Researcher: The target's N-terminal methionine touches both chains of this antibody Fv. The target is a DUF3892 domain-containing protein from Blastochloris viridis.

Target sequence: MAEYQVTHIRLSNGTTHQHITQLAIGGQWYTRQQVVDFIRSGHSFYTQVYGGSKTYLKVVDATPPYVQTFANNTPTDNLLSLPKAA

Starting design: VH: EVQLLESGGGLEQPGGSLRLSCVVSGFTLSDYDVNWVRQAPGKGLEWVAIIFLINGAKYHADSVKGRFTISRDDSKNTLFLQMNNLRAEDTAVYYCTTREVKHGPYKRVFWGQGTLVTVSS VL: DIVMTQSPLSLPVSPGEPASISCRSTQSLQNPENNLLDWYLQKPGQSPQLLIYLASNRASGVPDRFSGSGSGTYFTLKISRVEAEDFGVYYCVQIKEPPYTFGQGTKLEIK

Structure prediction before any mutation:
């Protein structure tokens, strides 16, 4: 499996991880549910600040499920800090 | 019915070239990661190359890097392995294999029947 | 490269007996929470067939007598009662990162 960098997010009406509706990977947009399915299938996704460490996405098992970055089993805001597209 | 059909194997001399093809049917190749895996006679399995679907990235085993190139043409449901500067140690059955990336939690993995490549003086 | 080591390399067993095959990696295969290891069976004269994906999930059509377990660097494939159709060579493969690497194979053979 490859590791894929998330570079941008889209949000619905809100500012939390549950409001992330799409993620940009490899120059293409994927829905939150697609990324959830990819992670559950064994693929890995990360955020990386310029010159920094990778911080991996995990699925948060909610209704509907969503994604959030974690470091040492602690949730982080790295995903929400990405550039946001309209 | 799912089918992966390799072709293009045969006998070649050291330094020669072959192009392997794998034509798929019964599924949409554009939903899958694509790989080549080889097995020398009487030996175990050795991974050769992959194209990851999501970012299109290609990786090759160190033993073939610079000599072999994996490619895909999703409009023709076909993947390829261009094999240049062949060596005796490249003698093997070559399998194409695909792994589902899209479409939920179902993990479909398909393998072809293999095509024999023999590299001998 | 991640090295995969299988044990045993040959496993004679009578039909109806249990079988257990282990696979050890030189690095953790967990990333971030999935264990990126698959198990294959190759019967004589055939292509490899997926048995277990992501360490513990049975592939479609695989009987429930096959089970996979383990995490990190140590993994086990178990057959609760070996059937005639189970004989062949079993391979583990790490799919965490290229180059993907197989174990040496375990030949399950009639005792």
């Amino acid at each position: 499996m490859a590791e894929y960098q998330v570079t941008h997010i889209r949000l619905s009406n809100g500012t939390t991880h549950q409001h992330i509706t799409q993620l940009a990977i490899g120059g293409q947009w994927y829905t939150r549910q697609q990324v959830v399915d990819f992670i559950r299938s064994g693929h890995s996704f990360y955020t990386q600040v310029y010159g920094g460490s990778k911080t991996y996405l995990k699925v948060v098992d909610a209704t509907p499920p969503y994604v959030q970055t974690f470091a040492n089993n602690t949730p982080t805001d790295n995903l929400l800090s990405l550039p946001k597209a309209a | 019915e799912v089918q992966l059909l390799e072709s293009g194997g045969g006998l070649e001399q050291p330094g020669g070239s072959l192009r392997l093809s794998c034509v798929v049917s019964g599924f949409t190749l554009s939903d899958y990661d694509v790989n080549w895996v080889r097995q020398a006679p009487g030996k175990g399995l050795e991974w050769v190359a992959i194209i990851f679907l999501i970012n299109g990235a290609k990786y090759h085993a160190d033993s073939v890097k610079g000599r072999f190139t994996i490619s895909r043409d999703d409009s023709k449901n076909t993947l390829f392995l261009q094999m240049n500067n062949l060596r005796a140690e490249d003698t093997a059955v070559y399998y194409c294999t695909t792994r589902e990336v899209k479409h939920g939690p179902y993990k479909r993995v398909f393998w072809g029947q293999g095509t024999l490549v023999t590299v001998s003086s | 490269d991640i090295v995969m080591t299988q044990s045993p390399l040959s496993l004679p067993v009578s039909p109806g007996e249990p079988a257990s095959i282990s696979c050890r990696s030189t690095q953790s295969l967990q990333n971030p929470e999935n264990n990126l290891l698959d198990w294959y069976l190759q019967k004589p004269g055939q292509s490899p067939q997926l048995l277990i994906y992501l360490a513990s999930n049975r592939a479609s059509g695989v009987p429930d007598r096959f089970s996979g377990s383990g995490s990190g660097t140590y993994f086990t494939l178990k057959i609760s009662r070996v059937e005639a159709e189970d004989f062949g060579v079993y391979y583990c493969v790490q799919i965490k990162e290229p180059p993907y690497t197989f174990g040496q194979g375990t030949k399950l053979e009639i005792k």

Modeller: All structures and outcomes here are computed, not measured, and may be mistaken. Numbering runs sequentially along each chain. Besides M1, the site includes the target's D37–S41 helix, G42–H43 loop and nearby strands. Each mutant is made from and compared with the template, the best design so far.

Researcher: What about heavy-chain G104→S with light-chain L36→V? The glycine's backbone hydrogen-bonds to target S41, and the leucine rests against target M1 and G42.

Modeller: Predicted affinity is lower, so the template stays. No reliable pose emerges to explain why.

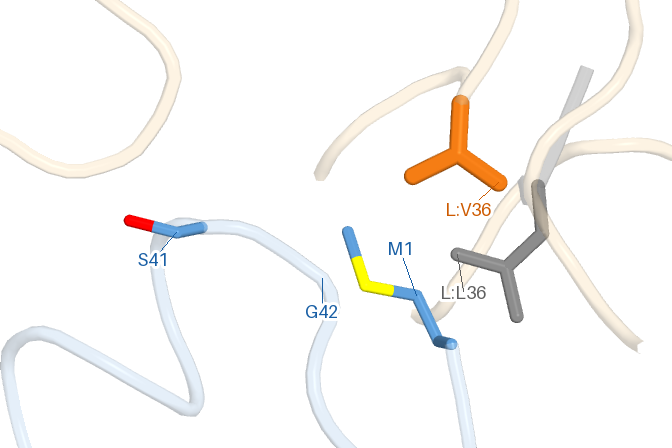
Light-chain L36→V near target M1, S41 and G42, with the old side chain gray, the new orange and the target blue. These views use one predicted model apiece and draw its polar contacts as dashes; only those that persist from model to model count as bonds in the text.

Researcher: And heavy-chain I54→T with light-chain L54→E and Y100→T? On the target, the isoleucine touches Y4, Y30 and F38, the leucine meets G42, and the tyrosine hydrogen-bonds to M1's backbone.

Modeller: The modelled interface deteriorates sharply, leaving the pose uncertain. Small or charged replacements may sacrifice packing, but no single edit can be blamed.

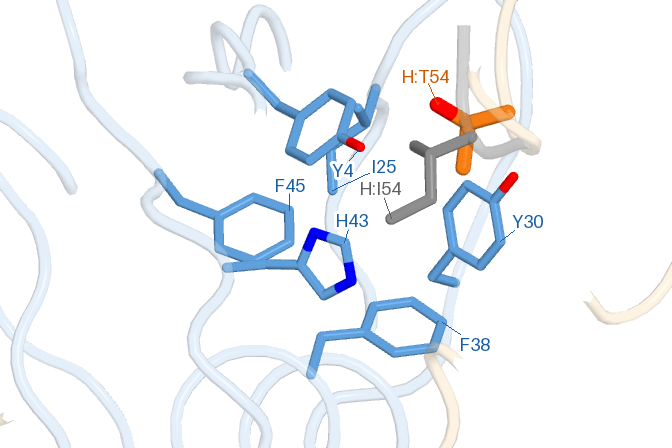
Heavy-chain I54→T laid onto the earlier pose, near target Y4, Y30 and F38.

Researcher: Heavy-chain V101 contacts target F38 and H43, and light-chain P32 contacts target Y56 and K58. What do V101→T and P32→I do?

Modeller: Predicted affinity is about the same, and neither is kept. Threonine meets target S41, while isoleucine retains only Y56. New heavy-chain contacts may offset hydrogen bonds lost by light-chain N31.

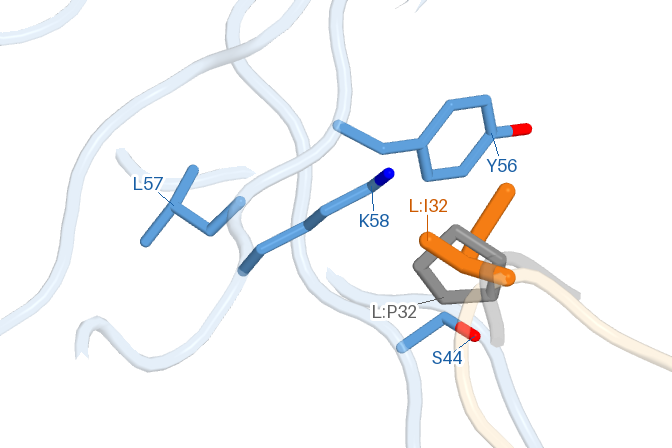
Light-chain P32→I beside target Y56 and K58.

Researcher: What about heavy-chain K107→L, where the lysine leans on target S41?

Modeller: Predicted affinity is higher, and this becomes the template. Leucine only grazes S41, but heavy-chain D33 gains a hydrogen bond to target H43, and the heavy-chain V101 backbone gains one to S41. Removing the charge may help neighbouring residues settle.

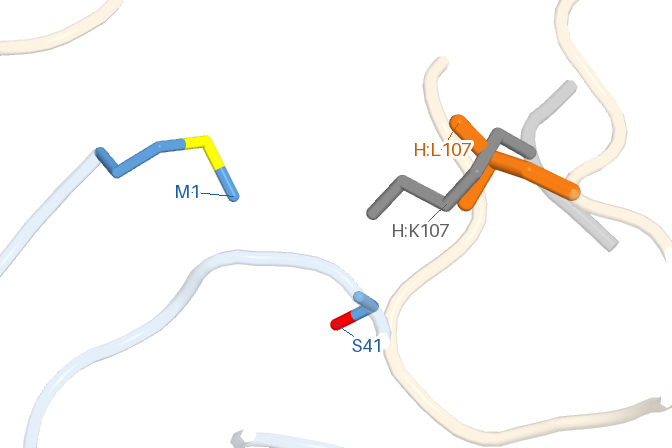
Heavy-chain K107→L near target M1 and S41.

Researcher: How about heavy-chain F52→L and V101→S with light-chain N31→F? On the target, F52 touches M1, A2 and H43, V101 meets F38 and S41, and N31 hydrogen-bonds to E3 and S44.

Modeller: This mutant has far lower predicted affinity and no dependable pose. Losing both nonpolar bulk and a hydrogen-bonding amide is a plausible cause.

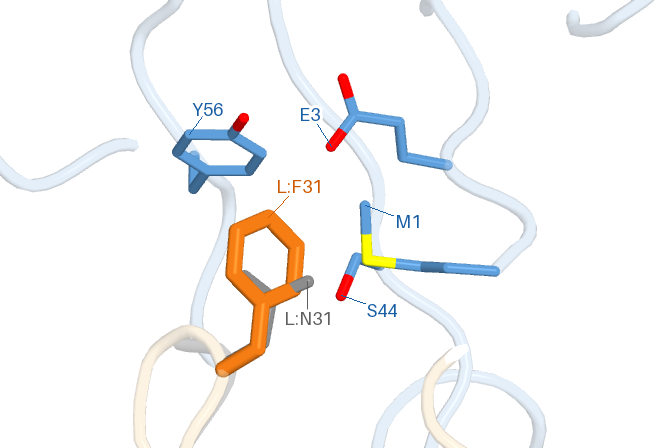
Light-chain N31→F near target E3, S44 and Y56.

Researcher: And heavy-chain I54→F with light-chain K96→F? The isoleucine sits against target Y4 and F38, while the lysine hardly reaches target M1.

Modeller: The modelled interface deteriorates. Heavy-chain F54 adds target Y30, H43 and F45, and light-chain F96 makes a backbone hydrogen bond with M1, but heavy-chain V101 loses its bond to target S41. A rigid ring may crowd the aromatic patch, though neither edit is isolated.

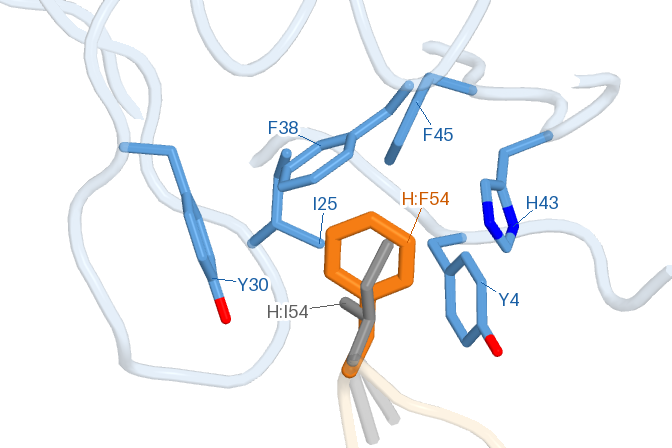
Heavy-chain I54→F among target Y4, Y30, F38 and F45.

Researcher: Heavy-chain L53 has no consistent target contact. Does L53→V matter?

Modeller: Predicted affinity hardly moves, so leucine stays. Valine also lacks a stable contact, which probably explains the tolerance.

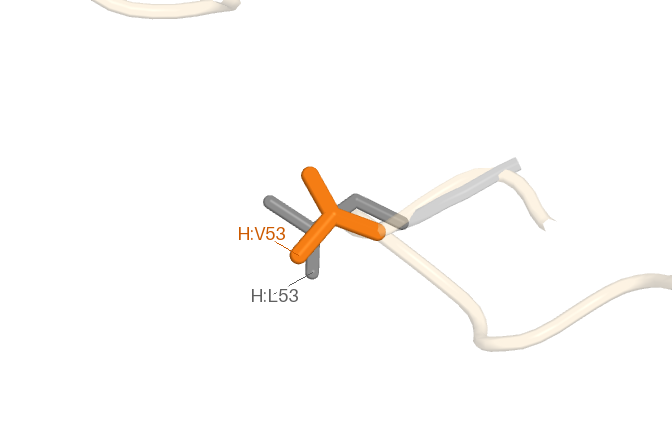
Heavy-chain L53→V, with no target residue close enough to draw.

Researcher: What if heavy-chain I54→L and V101→I accompany light-chain K96→F? Their target contacts are, respectively, Y4 and F38, F38 and S41, and faintly M1.

Modeller: The modelled interface holds level, and the template stands. Leucine adds target Y30 and F45, isoleucine trades the S41 bond for packing against D37, and phenylalanine skims M1. Flexible leucine may suit the aromatic patch better than a ring, although V101→I clouds that comparison.

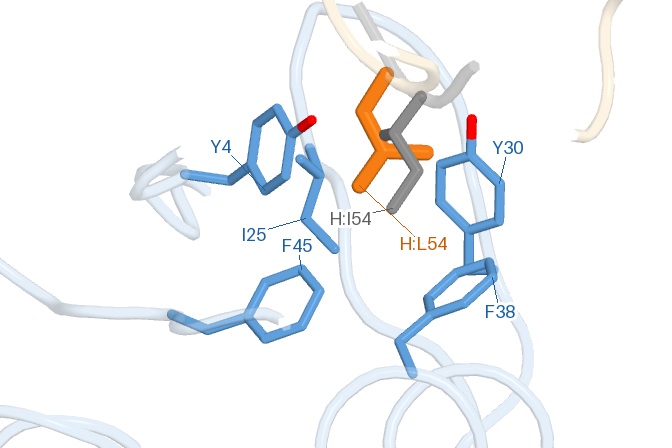
Heavy-chain I54→L among target Y4, Y30, F38 and F45.

Researcher: What of heavy-chain P105→S and Y106→E with light-chain E33→D? Only the light-chain glutamate has a steady contact, a salt bridge to target K58.

Modeller: The modelled interface improves, and all three enter the template. Aspartate keeps the bridge, while the other two still make no lasting contact. Heavy-chain L53, I54 and V101 gain target F38, F45 and D37 respectively, suggesting that the loops reseat.

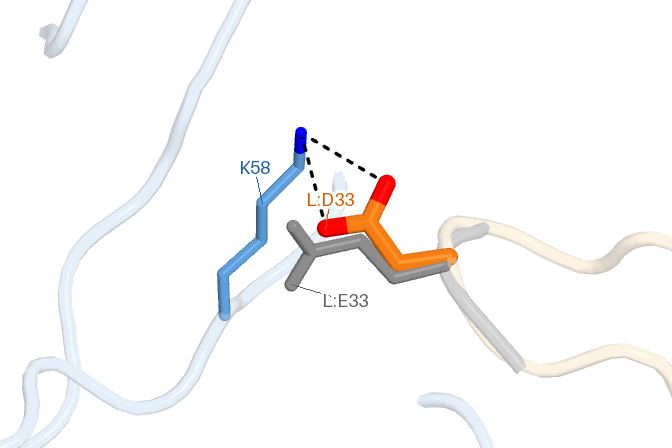
Light-chain E33→D beside target K58.

Researcher: And light-chain K96→R, where the lysine just brushes target M1?

Modeller: There is little change in predicted affinity, so lysine remains. Arginine only skims target M1 and E3, probably too loosely for useful charge pairing.

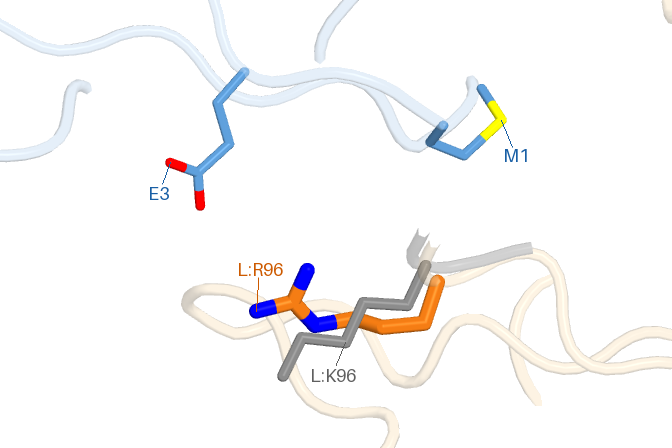
Light-chain K96→R near target M1 and E3.

Researcher: Light-chain I95 packs against target M1, and their backbones share a hydrogen bond. What does I95→W do?

Modeller: Predicted affinity is lower. The backbone bond survives but the packing goes, suggesting that the bulky indole fits poorly beside the methionine.

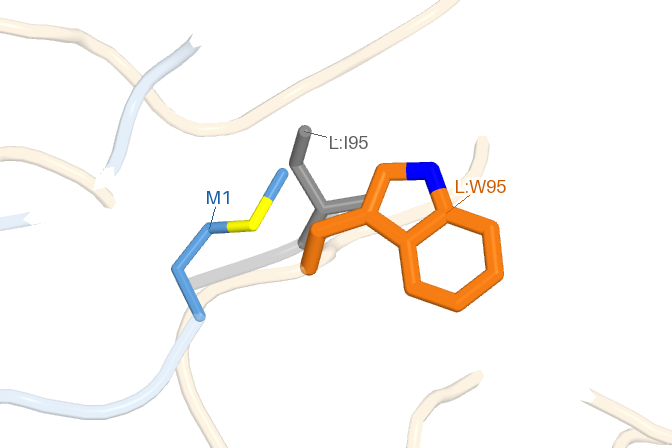
Light-chain I95→W beside target M1.

Researcher: How does light-chain L36→R fare? Here the leucine lies against target G42.

Modeller: The modelled interface deteriorates greatly. Arginine adds a hydrogen bond to G42's backbone, but heavy-chain K102 loses its hold on target R40 and S41. Accommodating a long, charged side chain may cost more than the bond returns.

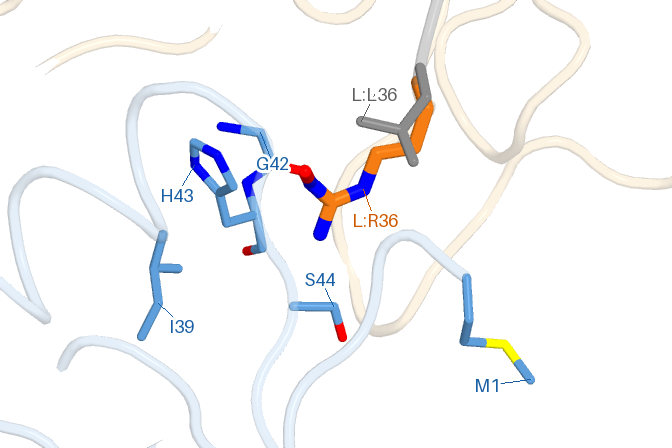
Light-chain L36→R near target M1, G42 and S44.

Researcher: What about heavy-chain E100→G? The glutamate has only a glancing contact with target S41.

Modeller: Higher predicted affinity makes this the template. Glycine scarcely meets S41 either, but heavy-chain V101 shifts from target F38 to R40 and S41, while heavy-chain K102 gives up contacts there. Glycine's flexibility may let the loop lie better along the helix.

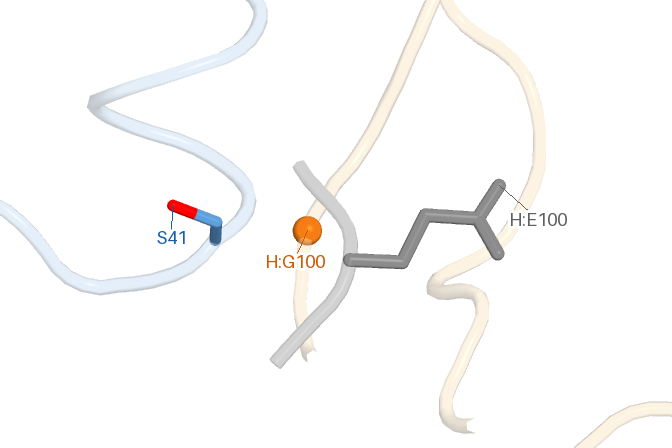
Heavy-chain E100→G near target S41.

Researcher: And heavy-chain G104→S with light-chain L36→R and L54→Q? The glycine's backbone now bonds to target D37. Both leucines touch target G42, and L36 also meets target M1.

Modeller: Predicted affinity is lower. Serine's backbone bonds to target R40 instead, arginine bonds to target G42 and S44, and glutamine makes only faint contact. Again, new polar bonds seem not to repay the disruption, though the edits' shares are unclear.

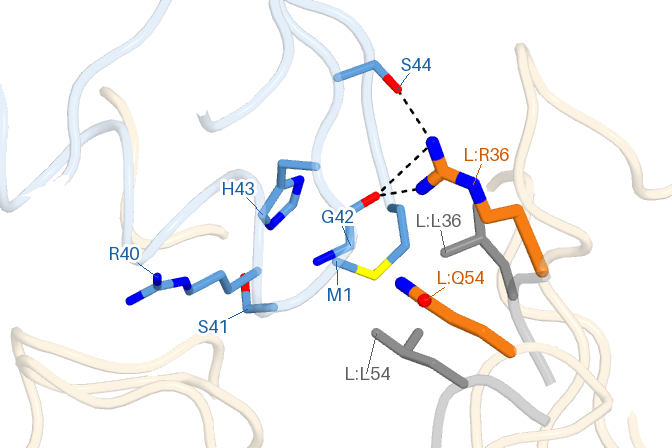
Light-chain L36→R and L54→Q near target M1, R40, G42 and S44.

Researcher: Light-chain D33 forms the salt bridge with target K58, and light-chain N34 hydrogen-bonds to target I39's backbone. What happens with D33→V and N34→H?

Modeller: The modelled interface improves, and the template takes both. Valine gives up the bridge and lies against target Y56. Histidine bonds to the backbones of target I39 and H43 and packs against I39 and G42. Together these probably outweigh a salt bridge, which often contributes little when exposed to water.

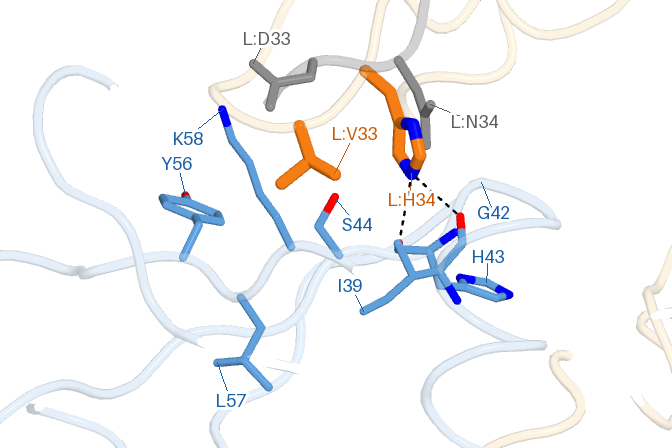
Light-chain N34→H and D33→V near target I39, H43, Y56 and K58.

Researcher: And light-chain L36→H, with the leucine touching target M1 and G42?

Modeller: Predicted affinity is essentially unchanged, so leucine stays. Histidine retains M1 and bonds to G42's backbone, while light-chain H34 loses its bond to target H43, perhaps an even trade.

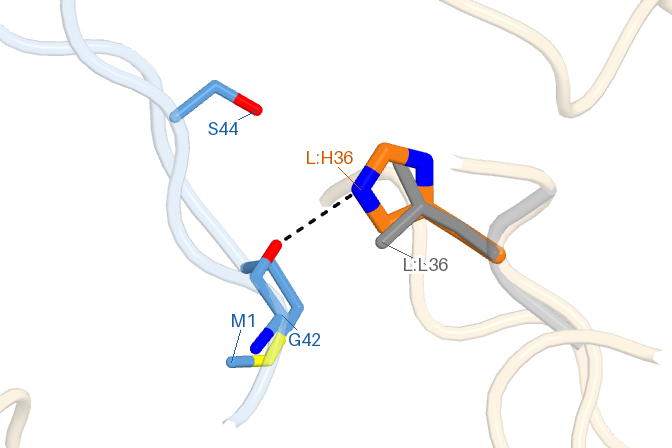
Light-chain L36→H near target M1, G42 and S44.

Researcher: Which design is best overall?

Modeller: It carries heavy-chain E100→G, P105→S, Y106→E and K107→L with light-chain E33→V and N34→H. Its predicted affinity is far higher than the starting design's, and its interface is modelled with confidence.

Final design: VH: EVQLLESGGGLEQPGGSLRLSCVVSGFTLSDYDVNWVRQAPGKGLEWVAIIFLINGAKYHADSVKGRFTISRDDSKNTLFLQMNNLRAEDTAVYYCTTRGVKHGSELRVFWGQGTLVTVSS VL: DIVMTQSPLSLPVSPGEPASISCRSTQSLQNPVHNLLDWYLQKPGQSPQLLIYLASNRASGVPDRFSGSGSGTYFTLKISRVEAEDFGVYYCVQIKEPPYTFGQGTKLEIK

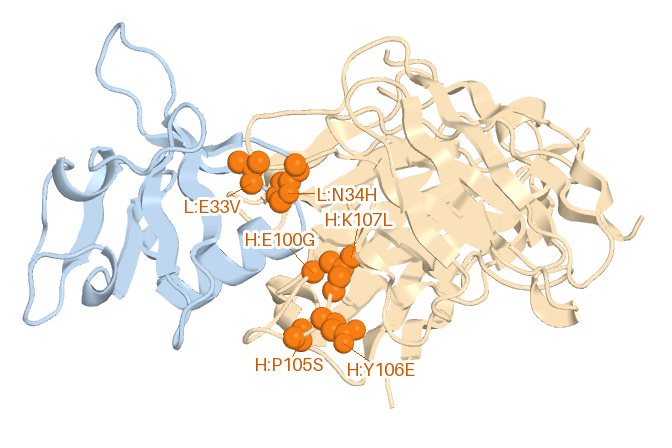
The whole final complex, target pale blue and binder pale orange, with side chains that differ from the start as orange spheres.

Researcher: So what does this target want from a binder?

Modeller: The predictions favor surrounding target M1 with heavy-chain F52 and R99 and light-chain L36 and I95, while light-chain I95 and Y100 bond to its backbone. The target's aromatic Y4, F38 and F45 suit isoleucine or, apparently, leucine at heavy-chain 54. Its helix takes packing from heavy-chain V101 and backbone bonds from heavy-chain H103 and G104, seemingly helped by glycine at 100 and leucine at 107.

They also favor hydrogen-bonding side chains at heavy-chain 33 and light-chain 31 and 34, with nonpolar light-chain 32 and 33 against target Y56. The bridge to target K58 appears dispensable. Avoid arginine at light-chain 36, where histidine is tolerated, and tryptophan at light-chain 95. Threonine or phenylalanine at heavy-chain 54 and serine at heavy-chain 104 also look unfavorable, though that evidence comes only from combined edits.